# Substitutions in a nanobody directed at a Mycobacteriales cytosine/adenosine deaminase

Target, a cytosine/adenosine deaminase from Mycobacteriales, or possibly one domain of it: MTISDRERELLRRAIELAGEAGERGNRPFGSVIVVDDVAVAEGRNEVSSSGDISAHAELVALRRAITDGHGERLAGATVYASGEPCPMCAAACVWAGVGRIVFAASTAAFTSVIPDGPHFRLSCAEMIASSDAAIVVDGPRLEEEALPVMSRYAG

Starting binder, a nanobody (VHH) of 125 residues: DVQLVESGGGLVQPGGSLRLSCAASGFTSSIAMMGWFRQAPGKEREFIGAIVVRSGTTYYAVSEKGRFTISRDNSKNTLYLQMNSLRPEDTAVYYCAASKVARISDDMEALMDYWGQGTLVTVSS

In silico complex, binder last:
Amino acid sequence: MTISDRERELLRRAIELAGEAGERGNRPFGSVIVVDDVAVAEGRNEVSSSGDISAHAELVALRRAITDGHGERLAGATVYASGEPCPMCAAACVWAGVGRIVFAASTAAFTSVIPDGPHFRLSCAEMIASSDAAIVVDGPRLEEEALPVMSRYAG
Amino acid sequence: DVQLVESGGGLVQPGGSLRLSCAASGFTSSIAMMGWFRQAPGKEREFIGAIVVRSGTTYYAVSEKGRFTISRDNSKNTLYLQMNSLRPEDTAVYYCAASKVARISDDMEALMDYWGQGTLVTVSS
């Protein structure tokens, strides 16, 4: 077990953003993009509110980092996510060149409280392993803190 | 399939040093991460540290901070554990392990797909 108090703080921020997504009528997922120990962008799931089926928290956060001028700095960045990234978001991390993904609730855990599909059986780590990227996937972490937030907005 | 064979174990005096080796063979292109574990008599197996094959990034359990160093020789598919300032409580069977994915979690043992048979290290005067 190797994550720092700072990393727990950033993961808790992603969990907070998940709650905010839920309050806005979206699926309860959040993400924070960190470069050189500084949070440079945040994202919430915006699928229902925007009508964009690809507007997952991680992808929204990555896009926001680029829009805010941090695109060249994404190489080696860390992505904090309230839930294990889906294959789409894992692929986005590969193309962005991030170095590390840290997630709170595993897909197995959060699908027990948010059962509506579709769901992929391929894990984030397996998705990364199928690529050329050297991304390290760290999780689950703080799952007991993330799951109550997710279950509050189930449905 | 992948086979892992540890070597380099033996008897060493307190304060001494020892380098363990783990040779990987078989379908080694599938390995994304390699690591070291140990099991002292009467205790649960514990994680020492791991290395991500593609990046060379290392992770260590807090308890082994500063005395143990993990490295890998890509050309030989060989993982190393350099152990310094050895103490009697370091007496254990040392295991090499490998995973198909580069993943870190609270339970590193559950992430490993392949295991060696272990090599005994005894630290005694």
């Amino acid at each position: 077990m190797t994550i720092s108090d700072r990393e727990r703080e950033l993961l808790r921020r992603a969990i907070e953003l998940a709650g905010e997504a839920g309050e806005r009528g979206n699926r309860p997922f959040g993400s924070v993009i960190v470069v050189d120990d500084v949070a440079v962008a945040e994202g919430r799931n915006e699928v229902s509110s925007s009508g964009d089926i690809s507007a997952h928290a991680e992808l929204v956060a990555l896009r926001r980092a680029i829009t805010d001028g941090h695109g060249e700095r994404l190489a080696g960045a860390t992505v904090y996510a309230s839930g294990e990234p889906c294959p789409m978001c894992a692929a986005a991390c590969v193309w962005a060149g991030v170095g590390r993904i840290v997630f709170a609730a595993s897909t197995a855990a959060f699908t027990s409280v948010i059962p509506d599909g579709p769901h992929f059986r391929l894990s984030c780590a397996e998705m990364i392993a199928s690529s050329d990227a050297a991304i390290v996937v760290d999780g689950p972490r703080l799952e007991e803190e993330a799951l109550p937030v997710m279950s509050r907005y189930a449905g | 399939d992948v086979q892992l064979v540890e070597s380099g174990g033996g008897l060493v005096q307190p304060g001494g040093s020892l380098r363990l080796s783990c040779a990987a063979s078989g379908f080694t292109s599938s390995i994304a991460m390699m690591g070291w574990f140990r099991q002292a008599p009467g205790k649960e197996r514990e994680f020492i540290g791991a290395i991500v094959v593609r990046s060379g990034t290392t992770y260590y359990a807090v308890s082994e901070k500063g005395r143990f160093t993990i490295s890998r020789d890509n050309s030989k598919n060989t993982l190393y554990l350099q152990m310094n300032s050895l103490r009697p409580e370091d007496t254990a069977v040392y295991y090499c392990a490998a995973s198909k994915v580069a993943r870190i979690s609270d339970d590193m043992e559950a992430l490993m797909d392949y295991w060696g048979q272990g090599t005994l290290v005894t630290v005694s005067s």

The site centres on target residues 125 to 141, which run from a helix through a loop into a short strand and lie close to the target's N-terminus. In the starting design, Ala102 and Ile104 of the binder's CDR3 form backbone hydrogen bonds along target Val137 and Gly139. Binder Val101 and Arg103 rest against the helix, and binder Asp106 forms a salt bridge with target Arg141. From CDR2, Arg54 meets the target loop at Asp132 and Ala134, while Tyr59 lies against target Val136.

All structures and binding outcomes here are computed predictions, not measurements. Numbering is sequential along each chain and follows no antibody scheme. Every substitution is in the binder, and each mutant is built on and compared with the best design so far, called the working design.

## The target strand and the neighbouring loop

With p.Ile104Leu, predicted binding to the target rises. Leu104 keeps the backbone hydrogen bonds to target Val137 and Gly139 and the contact with Asp138, and adds packing against target Met1 and Val136. Binder Met108 also settles against Met1. Leucine branches one carbon farther from the backbone than isoleucine, which probably helps it reach this hydrophobic patch. The mutant becomes the working design.

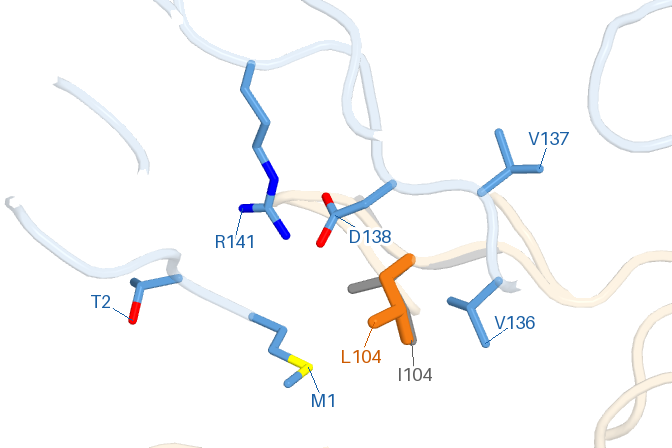
The p.Ile104Leu substitution, with the old side chain in gray, the new one in orange and target residues, including Met1, Val136 and Asp138, in blue. In every panel, a dashed line is a polar contact in that particular model; only those that persist from model to model count as bonds in the text.

For p.Ser55Ile, the prediction is worse binding. Serine and isoleucine alike only graze target Ala134, and binder Val101 loses its contact with target Glu126. The larger hydrophobic group apparently finds no surface to bury itself against at this CDR2 position. Ser55 stays.

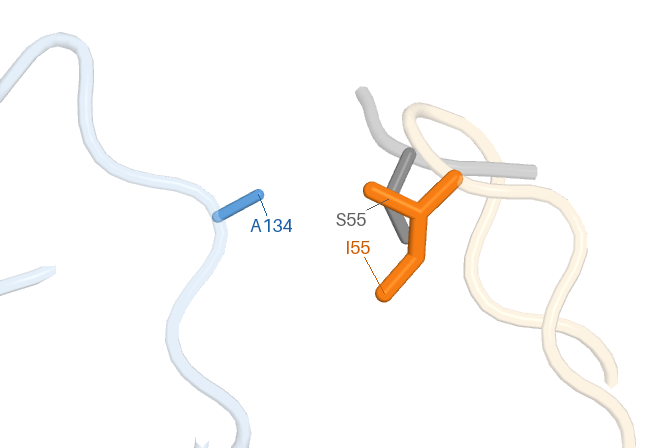
The p.Ser55Ile substitution beside target Ala134.

The p.Leu104Lys mutant is computed to be a severely impaired binder. It cannot be placed reliably on the target, so its contacts are unknown. Leu104 lies against target Met1, Val136 and Asp138, and a charged amine probably suits the first two poorly, despite the acidic residue nearby. Leu104 is retained.

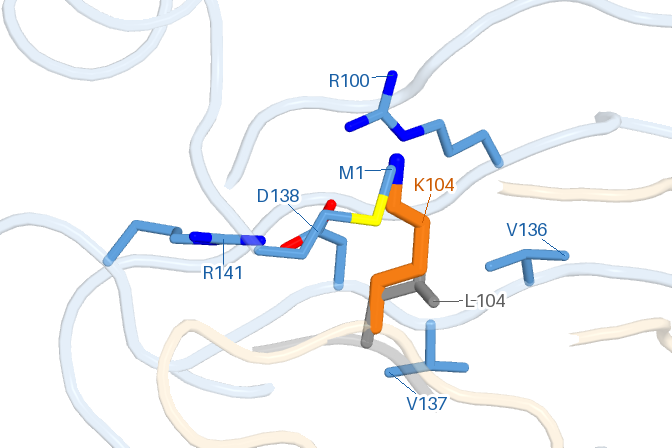
The p.Leu104Lys mutant laid onto the working design's pose, near target Met1, Val136, Val137 and Asp138.

For p.Arg103Tyr, predicted affinity falls sharply relative to the working design. Arg103 rests against target Ala125 and donates a hydrogen bond to the backbone of Gly139, whereas the mutant yields no dependable complex. A rigid aromatic ring may fit poorly between helix and strand, where a flexible chain can adapt. The substitution is dropped.

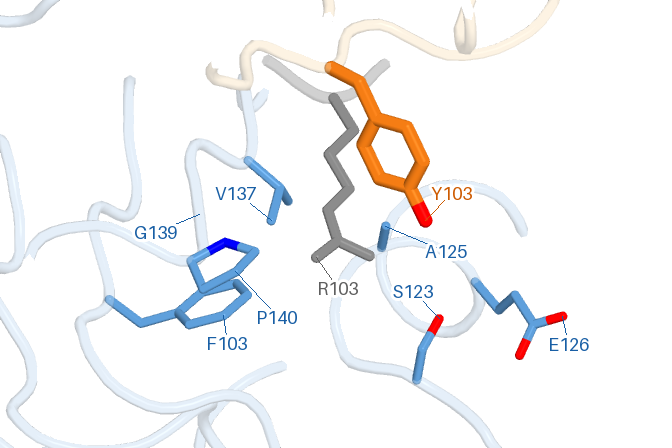
The p.Arg103Tyr substitution among target Phe103, Ala125, Glu126, Val137 and Gly139.

In the mutant combining p.Ala102Thr and p.Ser105Arg, the binder's modelled hold on the target is much weaker. In the working design, both positions make backbone-to-backbone hydrogen bonds, Ala102 with target Val137 and Ser105 with target Met1. The mutant has no well-defined binding mode. Larger side chains may crowd this close approach of the two chains, but neither substitution can be blamed individually, and neither is kept.

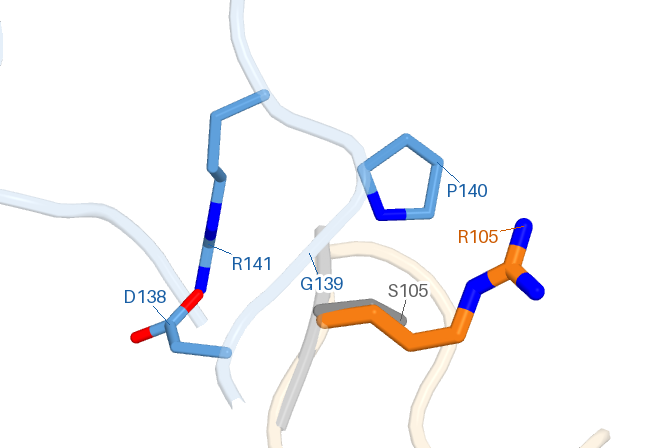
The p.Ser105Arg substitution near target Asp138, Gly139, Pro140 and Arg141.

## CDR2, CDR1 and their surroundings

Given p.Arg54Asn together with p.Ser105Leu, predicted binding drops. Arg54 hydrogen-bonds to the backbone of target Ser131, Asp132 and Ala133 and lies against Asp132 and Ala134. The shorter Asn54 keeps only the Ala134 contact, while Leu105 preserves the backbone bond to target Met1. The lost loop bonds are a plausible cause, although the pair does not separate the two effects. The working design is unchanged.

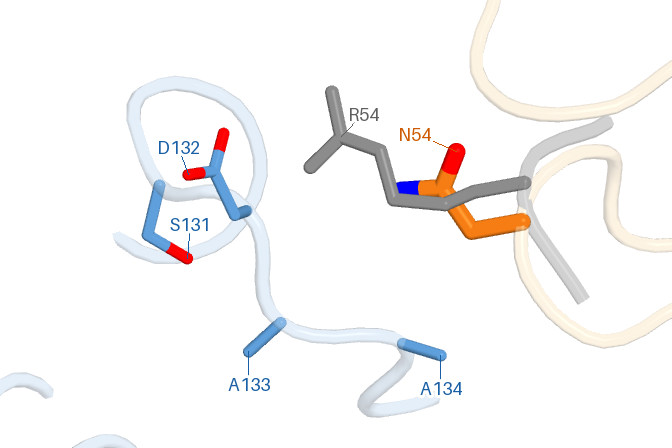
The p.Arg54Asn substitution beside target Ser131, Asp132, Ala133 and Ala134.

For p.Tyr59Met, the prediction is far worse binding. Methionine touches target Met1 and Val136 just as tyrosine does, and binder Asp106 even gains packing against target Arg141, so the contacts do not explain the loss. The broad, rigid ring may cover this patch better than a flexible chain can. Tyr59 stays.

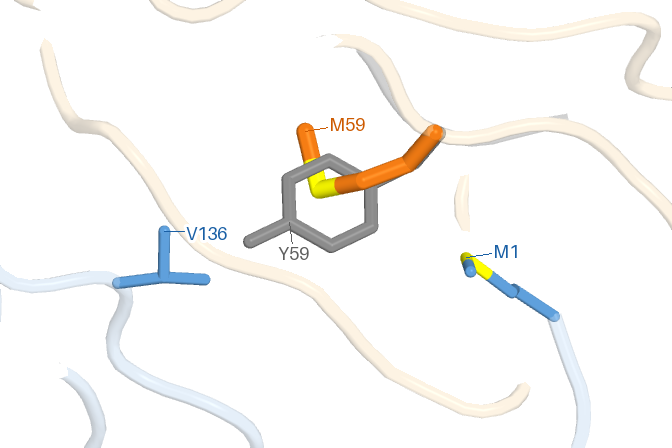
The p.Tyr59Met substitution with target Met1 and Val136.

The p.Ala32Asn mutant is computed to be an improved binder. Ala32, in CDR1, has no steady contact with the target, and Asn32 only brushes target Ala129. The clearer changes are in CDR2: Val52 now packs against target Val136, and Arg54 gains a hydrogen bond to the backbone of target Ala129 while giving up its bond and packing with Asp132. The benefit may therefore be indirect, through a small shift in how CDR2 sits. Asn32 enters the working design.

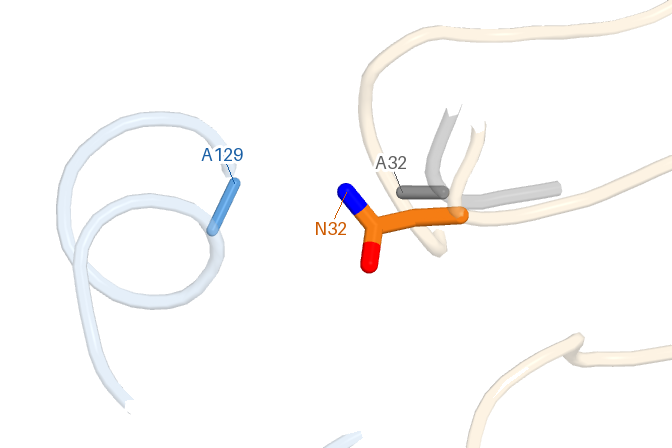
The p.Ala32Asn substitution near target Ala129.

## CDR3 along the strand, and the contacts on either side

For p.Asp106Ile, predicted affinity falls steeply. Asp106 forms a salt bridge with target Arg141, and the mutant finds no reliable position on the target. Isoleucine cannot pair with the arginine's positive charge, which suggests that the bridge helps anchor this end of CDR3. Asp106 is retained.

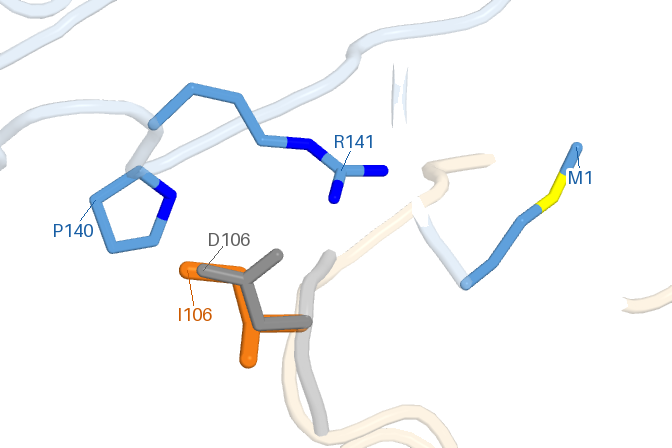
The p.Asp106Ile mutant laid onto the working design's pose, near target Met1, Pro140 and Arg141.

In the mutant carrying p.Arg54Val and p.Arg103Leu, the binder's hold is expected to be weaker. Val54 still touches target Ala134 but loses the hydrogen bonds to the backbone of Ala129, Ser131 and Ala133. Leu103 keeps target Ala125 and adds packing against Val137 and Asp138, but loses the bond to Gly139. Neither aliphatic side chain can donate a hydrogen bond, and the added packing apparently does not compensate. The share of each substitution is unknown, and both arginines stay.

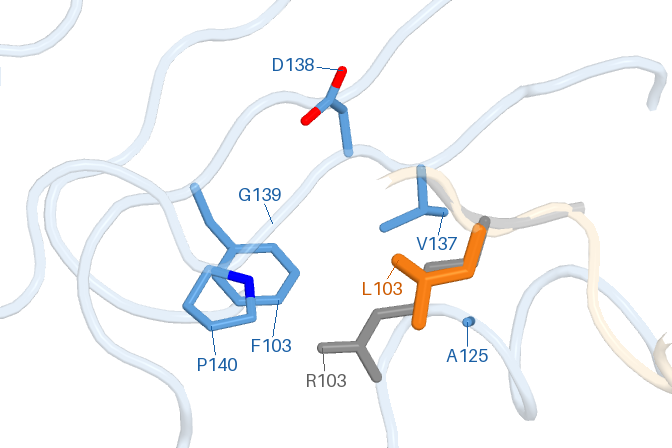
The p.Arg103Leu substitution among target Ala125, Val137, Asp138 and Gly139.

With p.Leu104Ile and p.Ser105Thr, predicted binding drops. Ile104 keeps its backbone bonds and its contacts with target Met1 and Asp138, but no longer reaches Val136. Thr105 loses the backbone bond to target Met1 and only skims Met1 and Gly139. Binder Arg54 also gains packing against target Asp132 and loses its bond to Ala129. Two adjacent β-branched residues may fit this stretch less well, though either could account for the result. Neither is carried forward.

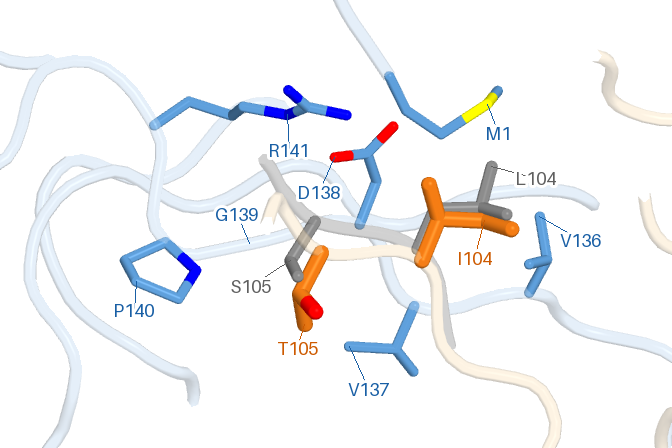
The p.Leu104Ile and p.Ser105Thr substitutions with target Met1 and the stretch from Val136 to Arg141.

## The periphery and the target's N-terminus

For p.Thr57Asn combined with p.Leu111Asn, the prediction is better binding. Neither position 57 in CDR2 nor position 111 in CDR3 contacts the target steadily, before or after. The visible gain is a backbone-to-backbone hydrogen bond between binder Asp106 and target Met1. The asparagines may alter loop conformation, but the contacts do not show how, or which one matters. Both join the working design.

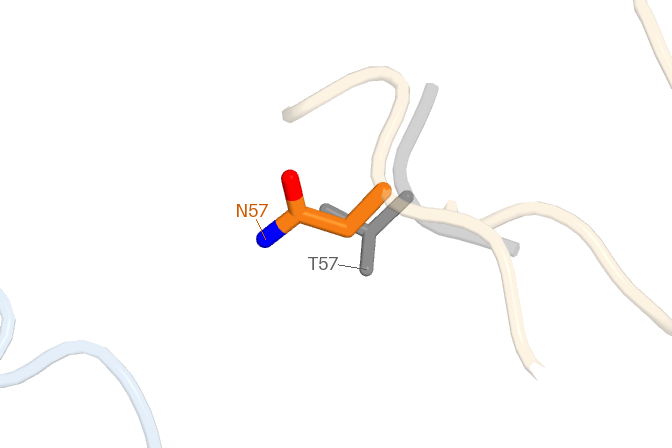
The p.Thr57Asn substitution, with no target residue close enough to be drawn.

The single mutant p.Leu104Ile is computed to be an impaired binder. Isoleucine preserves the backbone bonds to target Val137 and Gly139 and the packing against Met1 and Asp138, losing only the contact with Val136. That contact distinguishes leucine from isoleucine in each comparison of the two, making it the likely source of leucine's advantage. Leu104 stays.

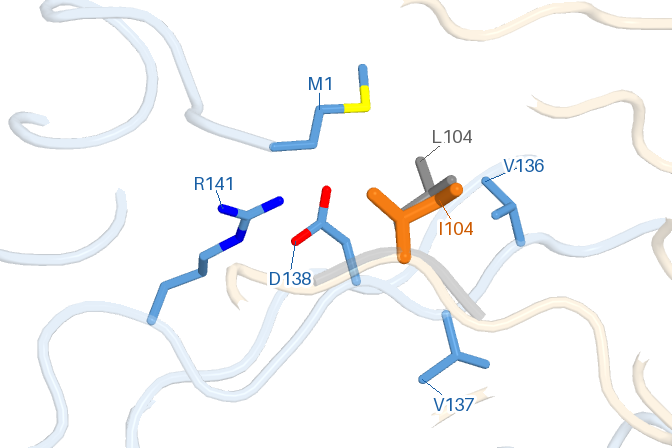
The p.Leu104Ile substitution near target Met1, Val136, Val137 and Asp138.

For p.Met108Leu, predicted affinity falls relative to the working design. In this background Met108 makes only glancing contact with target Met1, as does Leu108, but the backbone bond between binder Asp106 and Met1 disappears. The branched side chain may shift CDR3 enough to disturb that bond. Met108 is retained.

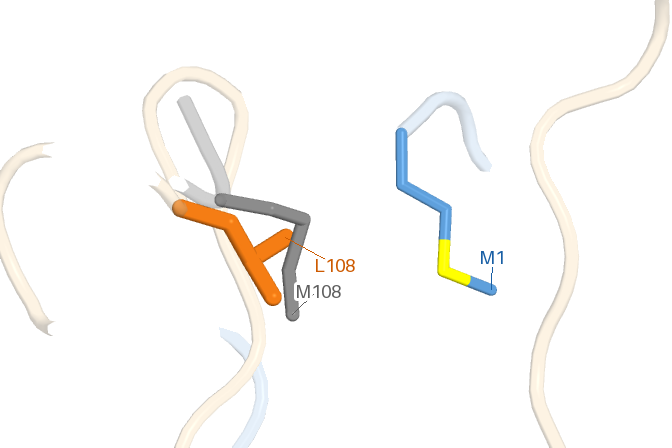
The p.Met108Leu substitution beside target Met1.

## The tip of CDR2

In the mutant with p.Arg54Trp and p.Ser55Phe, the binder's modelled hold is far weaker. In the working design, Arg54 bonds to the backbone of target Ala129, Ser131 and Ala133 and lies against Asp132 and Ala134, while Ser55 just reaches Ala134. No trustworthy complex emerges for the mutant. Two bulky aromatic groups probably cannot reproduce these polar contacts and may crowd the target loop, although their effects are not separated. Both substitutions are discarded.

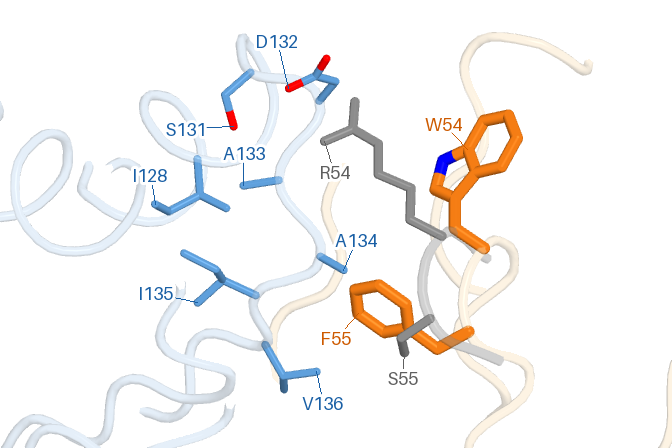
The p.Arg54Trp and p.Ser55Phe substitutions beside target Ile128 and the stretch from Ser131 to Val136.

## The interface as a whole

The best design overall carries p.Ala32Asn, p.Thr57Asn, p.Ile104Leu and p.Leu111Asn. It is predicted to bind far better than the starting design, and its interface is modelled with confidence.

Its sequence is: DVQLVESGGGLVQPGGSLRLSCAASGFTSSINMMGWFRQAPGKEREFIGAIVVRSGNTYYAVSEKGRFTISRDNSKNTLYLQMNSLRPEDTAVYYCAASKVARLSDDMEANMDYWGQGTLVTVSS

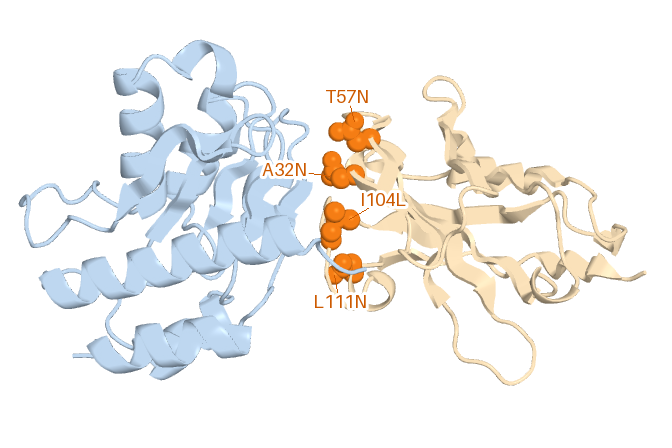
The whole final complex, with the target in pale blue, the binder in pale orange and the side chains that differ from the start as orange spheres.

The predictions favor a CDR3 that lies backbone to backbone with the target, with binder Ala102 and Leu104 bonding along target Val137 and Gly139, and binder Ser105 and Asp106 bonding to target Met1. At position 104 they prefer leucine, which reaches target Val136, to isoleucine or lysine. At position 106 they prefer an acidic side chain opposite target Arg141. Small residues are the safer choice at 102 and 105, although larger ones appear only in double mutants.

Around this core, the favored binder covers target Met1 with framework Phe47 and the aromatic ring of Tyr59, Val136 with Val52, and the helix with Val101 and the flexible Arg103. A long hydrogen-bond donor at binder position 54 appears to suit the backbone of the target loop, again on evidence from paired substitutions. At the periphery, the predictions favor Asn32, the Asn57 and Asn111 pair, and keeping Ser55 and Met108, even though these residues make little or no contact. The single changes they weigh most heavily against are lysine at 104, tyrosine at 103, methionine in place of the ring at 59, and isoleucine in place of the charge at 106.